# Mutating a minibinder against a pyridoxamine 5'-phosphate oxidase domain protein

The target was a pyridoxamine 5'-phosphate oxidase N-terminal domain-containing protein from Actinomycetes.

Target sequence: MTAEAAFVPIRAALAEAADYWVCTVRADGRPHTVPVWGVWWRDSLVFSTVGGSVKARNLRGNARASVHLSSAQEVVILDGTAAEVTDEAELAEIGALFDAKYAGGAAGSYDLVTARQHGMAICAVRAEVVRQWTSDDMFRSRRFSFAADGSLSLAEAGLPAVAEQVA

Starting binder: MELKEFFEKKEGNKTFYKIKFEFPDIDDDGKPSIASLDIFIFKNPKKIIIQIFLETKDDDYEYNISL

Predicted complex (target, then binder):
């Protein structure tokens, strides 16, 4: 199975989740964690937040972020680098994804160009690594790495198959 | 409490409000707390989305509500 094929259901989970936990690093090194609404766009988790918020300020000082889904049993964790989206065509694409996901498809509901004019920051955490496992399968933990050209590689981690047979 | 922004956009069956308040800082060490509310109202079908972004000196709180 190719890395791309193995990632298909994980990409679906990232796209379909209603909520995301976003972890950022404060200037003093302390972690910060807060839930957000978001969308999956171009191998990035994108969320809208107030431009003066703690998470937005943290990302401007240290763009490294971790984003994870809600379940500790069906785990998806994304590590990556954040950037603010400012291009109007990109903002329109992202806004349409927010419309579809949260506004019942009502076009133009998430007008992100206007949102930025009113103090919002649109933050995209580009995936560099995604880790995935389920709590009932300690023998198959997956690590997907994203190359600069967007290609995926997969490393499987877990206990050896011999350990599975210990009763 | 000080109203810092009120923005309304109406378009067919949709209405959007952005409302921002500042609250005085009781301590003398930081910026006032800010509450930003995004409210989406749809009439056909009826739906209300409320997103509340509360910022304090050291914390973010986010409340996302779909009714």

All structures and effects on binding were predicted computationally, not measured.

## Step 1: Position 49

The first mutation was I to L at position 49, where the binder's fourth strand rested against target W37, Y102 and A103. It was predicted to be tolerated, and the starting design remained the baseline. Leucine reached the same residues, probably because it resembles isoleucine in size and hydrophobicity.

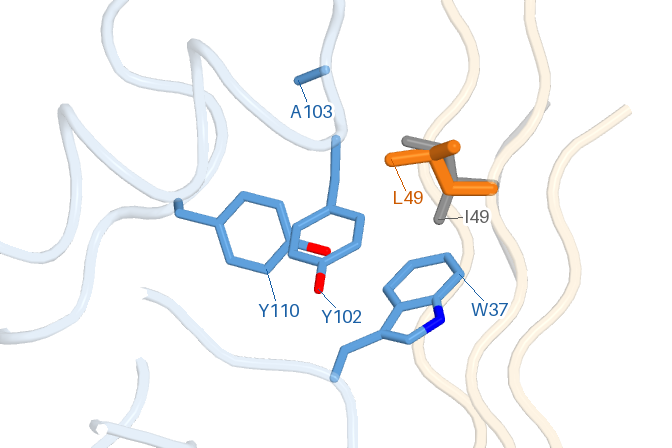
I to L at position 49, with the old side chain gray, the new one orange, and target W37, Y102, A103 and Y110 blue. Here and below, any dashes link polar atoms that lie close in one sampled model; the text counts only contacts that most of the models share.

## Step 2: Position 59

D to G at position 59 replaced a loop residue that formed a salt bridge with target R26. This was predicted to be damaging. Glycine only grazed target R26, H32 and V54, so the lost charge pair or a looser loop may have been responsible.

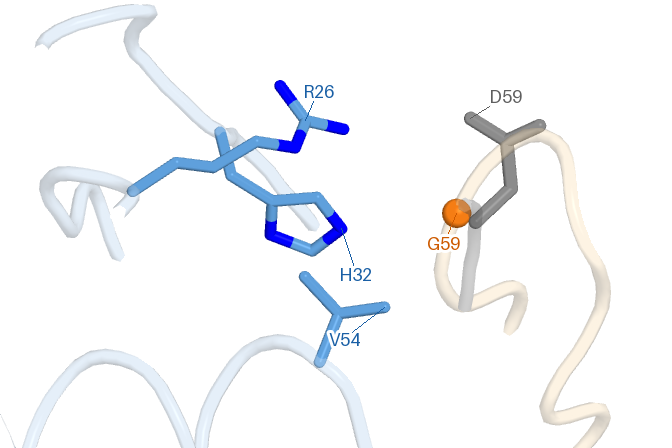
D to G at position 59, beside target R26, H32 and V54.

## Step 3: Positions 20 and 49

K to M at position 20, a second-strand site without a consistent target contact, accompanied I to K at position 49, which touched target W37, Y102 and A103. The pair was predicted to be severely damaging. No reliable bound arrangement emerged. Burying a charge among aromatic rings could explain this, but neither mutation was tested alone.

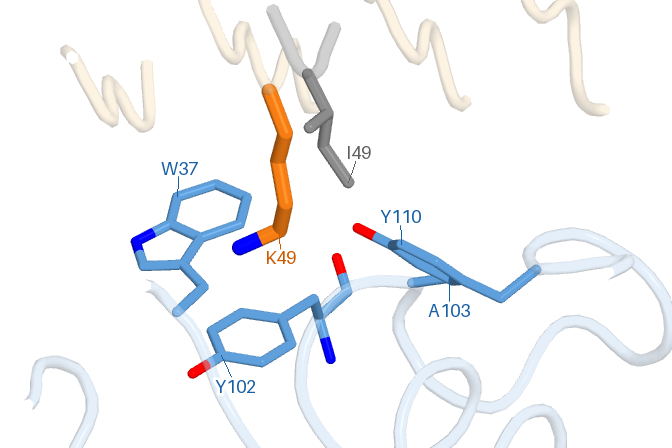
I to K at position 49, with target W37, Y102, A103 and Y110.

## Step 4: Position 49

I to W at position 49 enlarged the side chain facing target W37, Y102 and A103. Predicted to be advantageous, it entered the baseline. Tryptophan lay against target A103, S109 and Y110, and binder K9 gained a hydrogen bond to target T114. The broad ring may have covered this surface better.

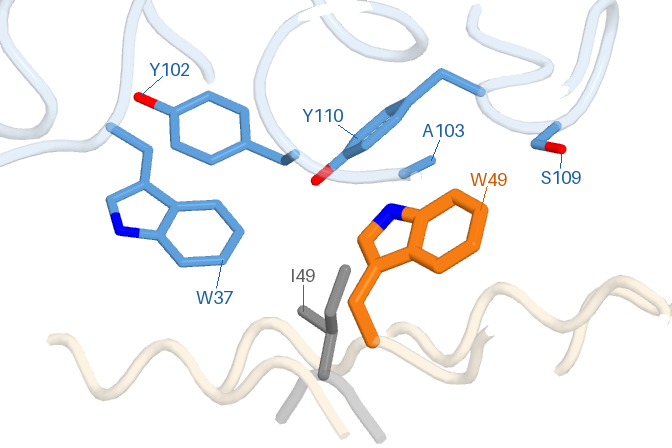
I to W at position 49, among target W37, Y102, A103, S109 and Y110.

## Step 5: Position 14

On the second strand, K to L at position 14 changed a residue lying against target G108 and S109. The mutation was predicted to be tolerated and was not kept. Leucine made the same contacts, suggesting that this target loop did not need a positively charged partner.

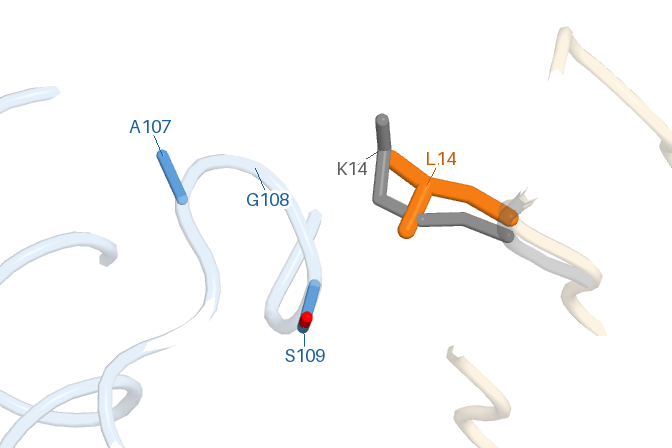
K to L at position 14, near target A107, G108 and S109.

## Step 6: Positions 14 and 55

K to L at position 14, beside target G108 and S109, was combined with E to L at position 55, where the fourth strand met target V50 and S53. Together they were predicted to be advantageous, and both joined W49 in the baseline.

Each leucine kept its predecessor's partners, while binder W49 reached target F98 and binder E62 formed a salt bridge with target K55. Since L14 alone had been neutral, the gain apparently required L55, perhaps because it removed a long polar side chain from beside a valine.

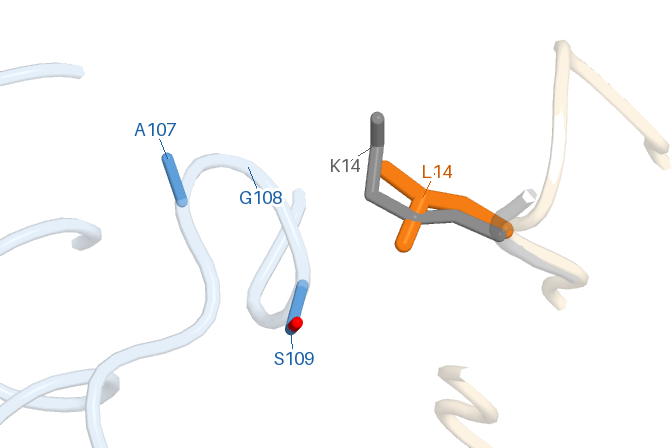
K to L at position 14, with target A107, G108 and S109.

## Step 7: Positions 51 and 62

Q to T at position 51 came with E to L at position 62. The fourth-strand glutamine had hydrogen-bonded to target S48 and Y110, and the fifth-strand glutamate had paired with target K55. The combination was predicted to be damaging. Threonine found no lasting partner, and leucine touched target V36. Lost polar interactions at either site may have contributed.

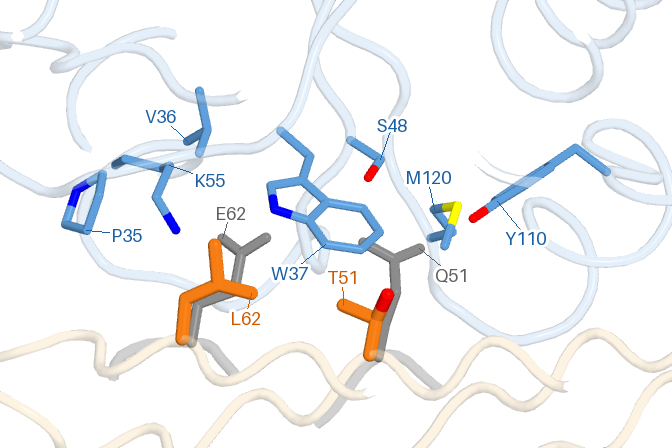
Q to T at position 51 and E to L at position 62, near target V36, S48, K55 and Y110.

## Step 8: Positions 49 and 60

This step paired W to L at position 49 with D to F at position 60. Tryptophan had contacted target W37, F98, Y102 and Y110. The fifth-strand aspartate had hydrogen-bonded to the backbone of target V54 and K55 and formed a salt bridge with that lysine.

A strongly damaging effect was predicted. Leucine met target Y102, A103 and Y110, while phenylalanine merely leaned on target S53 and K55. Losing the aspartate's bonds was a plausible cause, though the two effects were not separated.

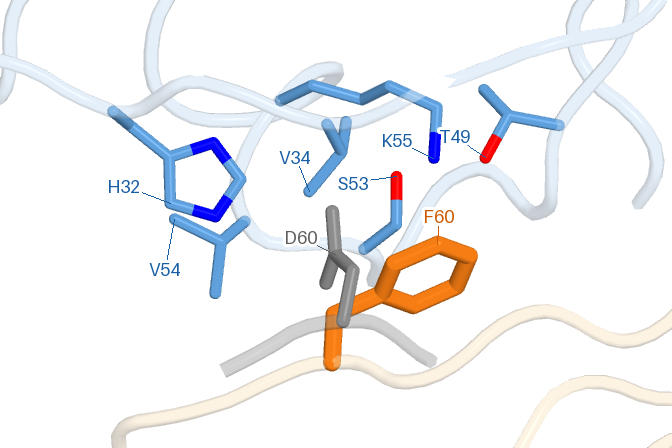
D to F at position 60, beside target H32, S53, V54 and K55.

## Step 9: Position 57

K to W at position 57 altered a loop residue whose backbone hydrogen-bonded to target R57. It was predicted to be damaging. Tryptophan kept that bond and added packing against the arginine, so the local contacts did not explain the result.

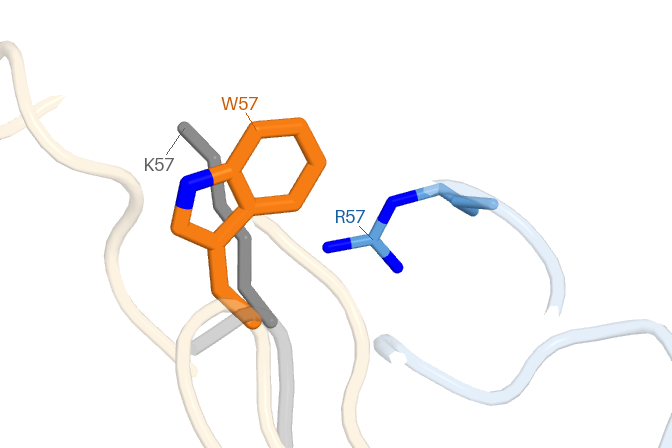
K to W at position 57, next to target R57.

## Step 10: Position 16

F to H at position 16 replaced a second-strand ring nestled against T114, A115 and H118 on a target helix. This was predicted to be severely damaging, and the binder could no longer be placed with confidence. Histidine, being smaller and more polar, probably could not sustain the hydrophobic packing.

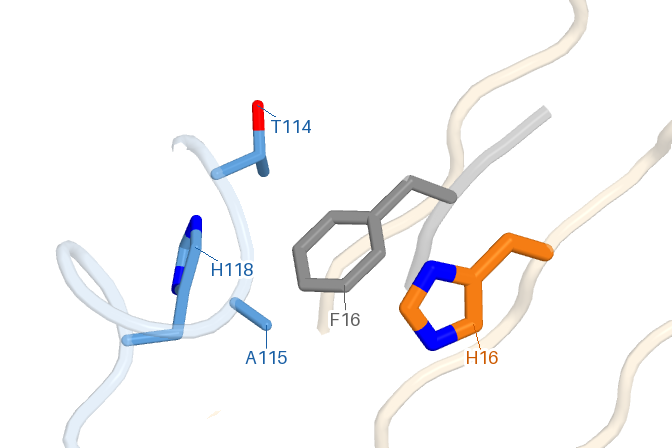
F to H at position 16, with target T114, A115 and H118.

## Step 11: Position 64

Next came N to L at position 64, where the fifth strand touched target W37. The predicted effect was damaging. Leucine contacted both V36 and W37 on the target, while binder Q51 lost its hold on target Y110. The side chain's shape may have fitted poorly, but the contacts gave no firm explanation.

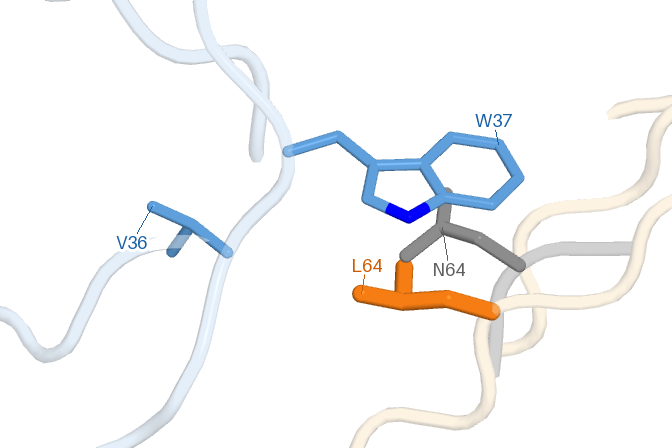
N to L at position 64, beside target V36 and W37.

## Step 12: Position 65

I to W at position 65 enlarged a fifth-strand residue that only brushed target W37. The mutation was predicted to be damaging. Tryptophan engaged the target no further, and binder W49 traded target F98 and Y102 for A103 and S109, hinting at an indirect cost of the added bulk.

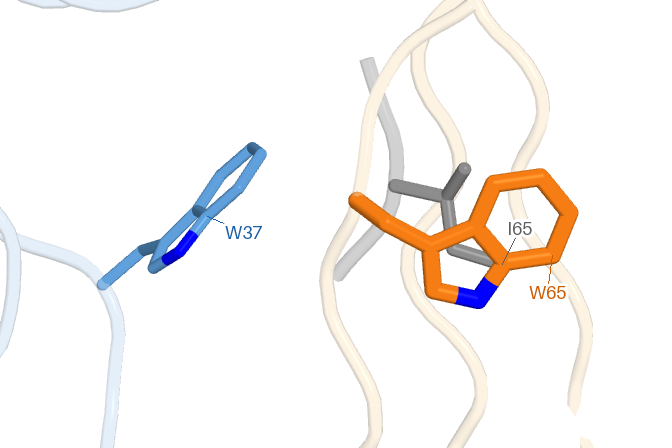
I to W at position 65, near target W37.

## Step 13: Position 49

W to H at position 49 shrank the ring lying among target W37, F98, Y102 and Y110. It was predicted to be tolerated, leaving the baseline unchanged. Histidine retained target W37 and Y110 and hydrogen-bonded to the latter, which may have offset the reduced packing.

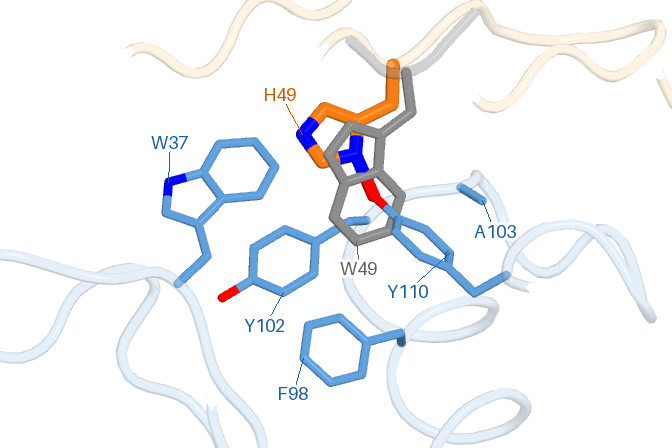
W to H at position 49, among target W37, F98, Y102 and Y110.

## Step 14: Position 60

D to L at position 60 replaced the aspartate that engaged the backbone of target V54 and K55, as well as the lysine's charge. This single mutation was predicted to be severely damaging. Leucine, like phenylalanine earlier, only rested against target S53 and K55. The backbone NH groups at the start of this target helix probably needed a hydrogen-bond acceptor.

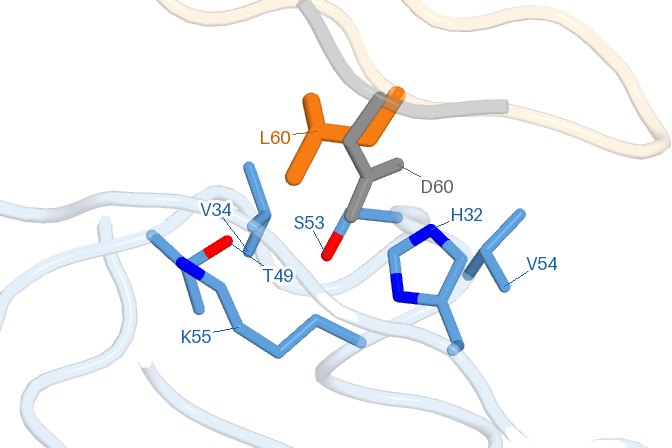
D to L at position 60, with target H32, S53, V54 and K55.

## Step 15: Position 55

L to S at position 55 shortened the side chain covering target V50 and S53. Predicted to be tolerated, it was not carried forward. Serine scarcely reached either residue, suggesting that removing glutamate had mattered more in step 6 than adding leucine's packing.

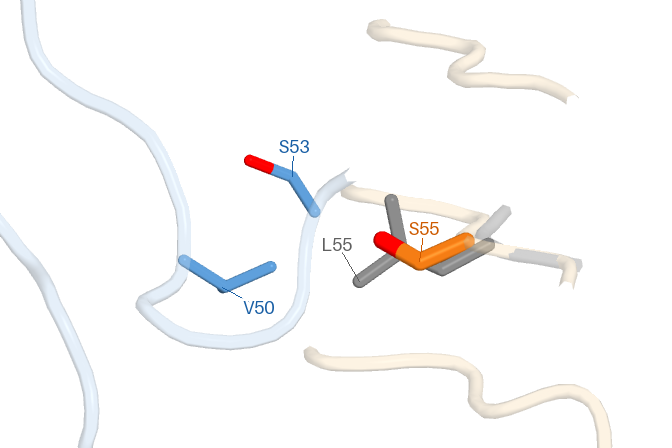
L to S at position 55, beside target V50 and S53.

## Step 16: Position 64

N to F at position 64 revisited the asparagine touching target W37. This was predicted to be tolerated, and the baseline stood. Phenylalanine contacted target W37 and Y102. Binder Q51 again lost its hydrogen bond to target Y110, but aromatic packing may have compensated where leucine could not.

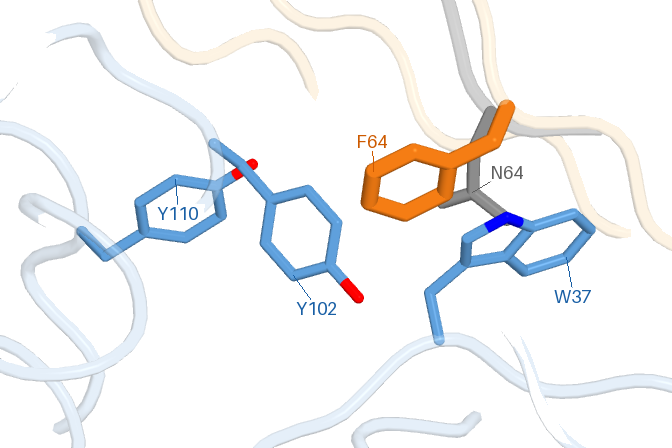
N to F at position 64, near target W37, Y102 and Y110.

## Step 17: Position 49

W to I at position 49 restored the original residue where tryptophan had touched target W37, F98, Y102 and Y110. The reversal was predicted to be advantageous and became the baseline.

Isoleucine fitted against target W37, Y102, A103 and Y110, and binder K46 gained a hydrogen bond to the backbone of target G104. Unlike in step 4, the binder now carried L14 and L55, which may have shifted its seating to suit the smaller residue.

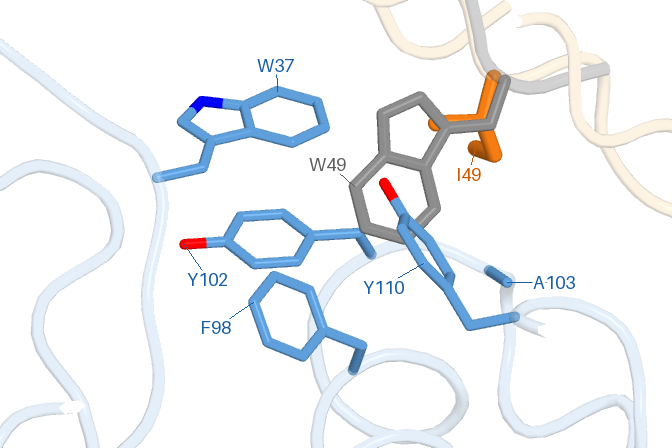
W to I at position 49, among target W37, F98, Y102, A103 and Y110.

## Step 18: Position 55

L to Q at position 55 put an amide where leucine had met target V50 and S53. The mutation was predicted to be strongly damaging. Glutamine kept target S53 but left V50 and hydrogen-bonded to the backbone of G52, while binder K9 and L14 lost contacts elsewhere. A long polar side chain may have pulled the binder out of position.

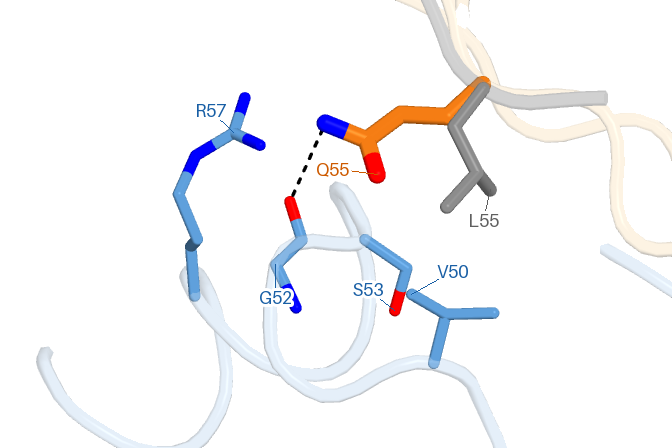
L to Q at position 55, with target V50, G52 and S53.

## The resulting design

The best design came from step 17 and was predicted to bind far better than the start. It differed only by K to L at position 14 and E to L at position 55.

Final binder: MELKEFFEKKEGNLTFYKIKFEFPDIDDDGKPSIASLDIFIFKNPKKIIIQIFLLTKDDDYEYNISL

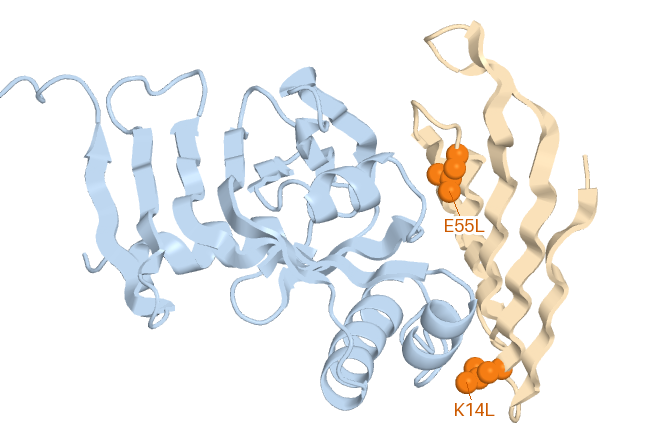
The final complex, with the target pale blue, the binder pale orange and side chains that differ from the start as orange spheres.

## What the target wanted from a binder

The predictions favored aspartate at binder position 60, facing the backbone of target V54 and K55, and phenylalanine at 16, against the target helix bearing H118. They also supported keeping binder D59 and the polar pair Q51 and E62, although those two were only mutated together.

Binder position 49 accepted several uncharged side chains against the target's aromatic patch, with isoleucine preferred once L14 and L55 were present. Position 55 suited leucine or serine, position 14 lysine or leucine, and position 64 asparagine or phenylalanine.

The predictions argued against hydrophobic replacements at binder position 60, histidine at 16, long polar residues at 55, leucine at 64, tryptophan at 57 or 65 and, less certainly, lysine at 49.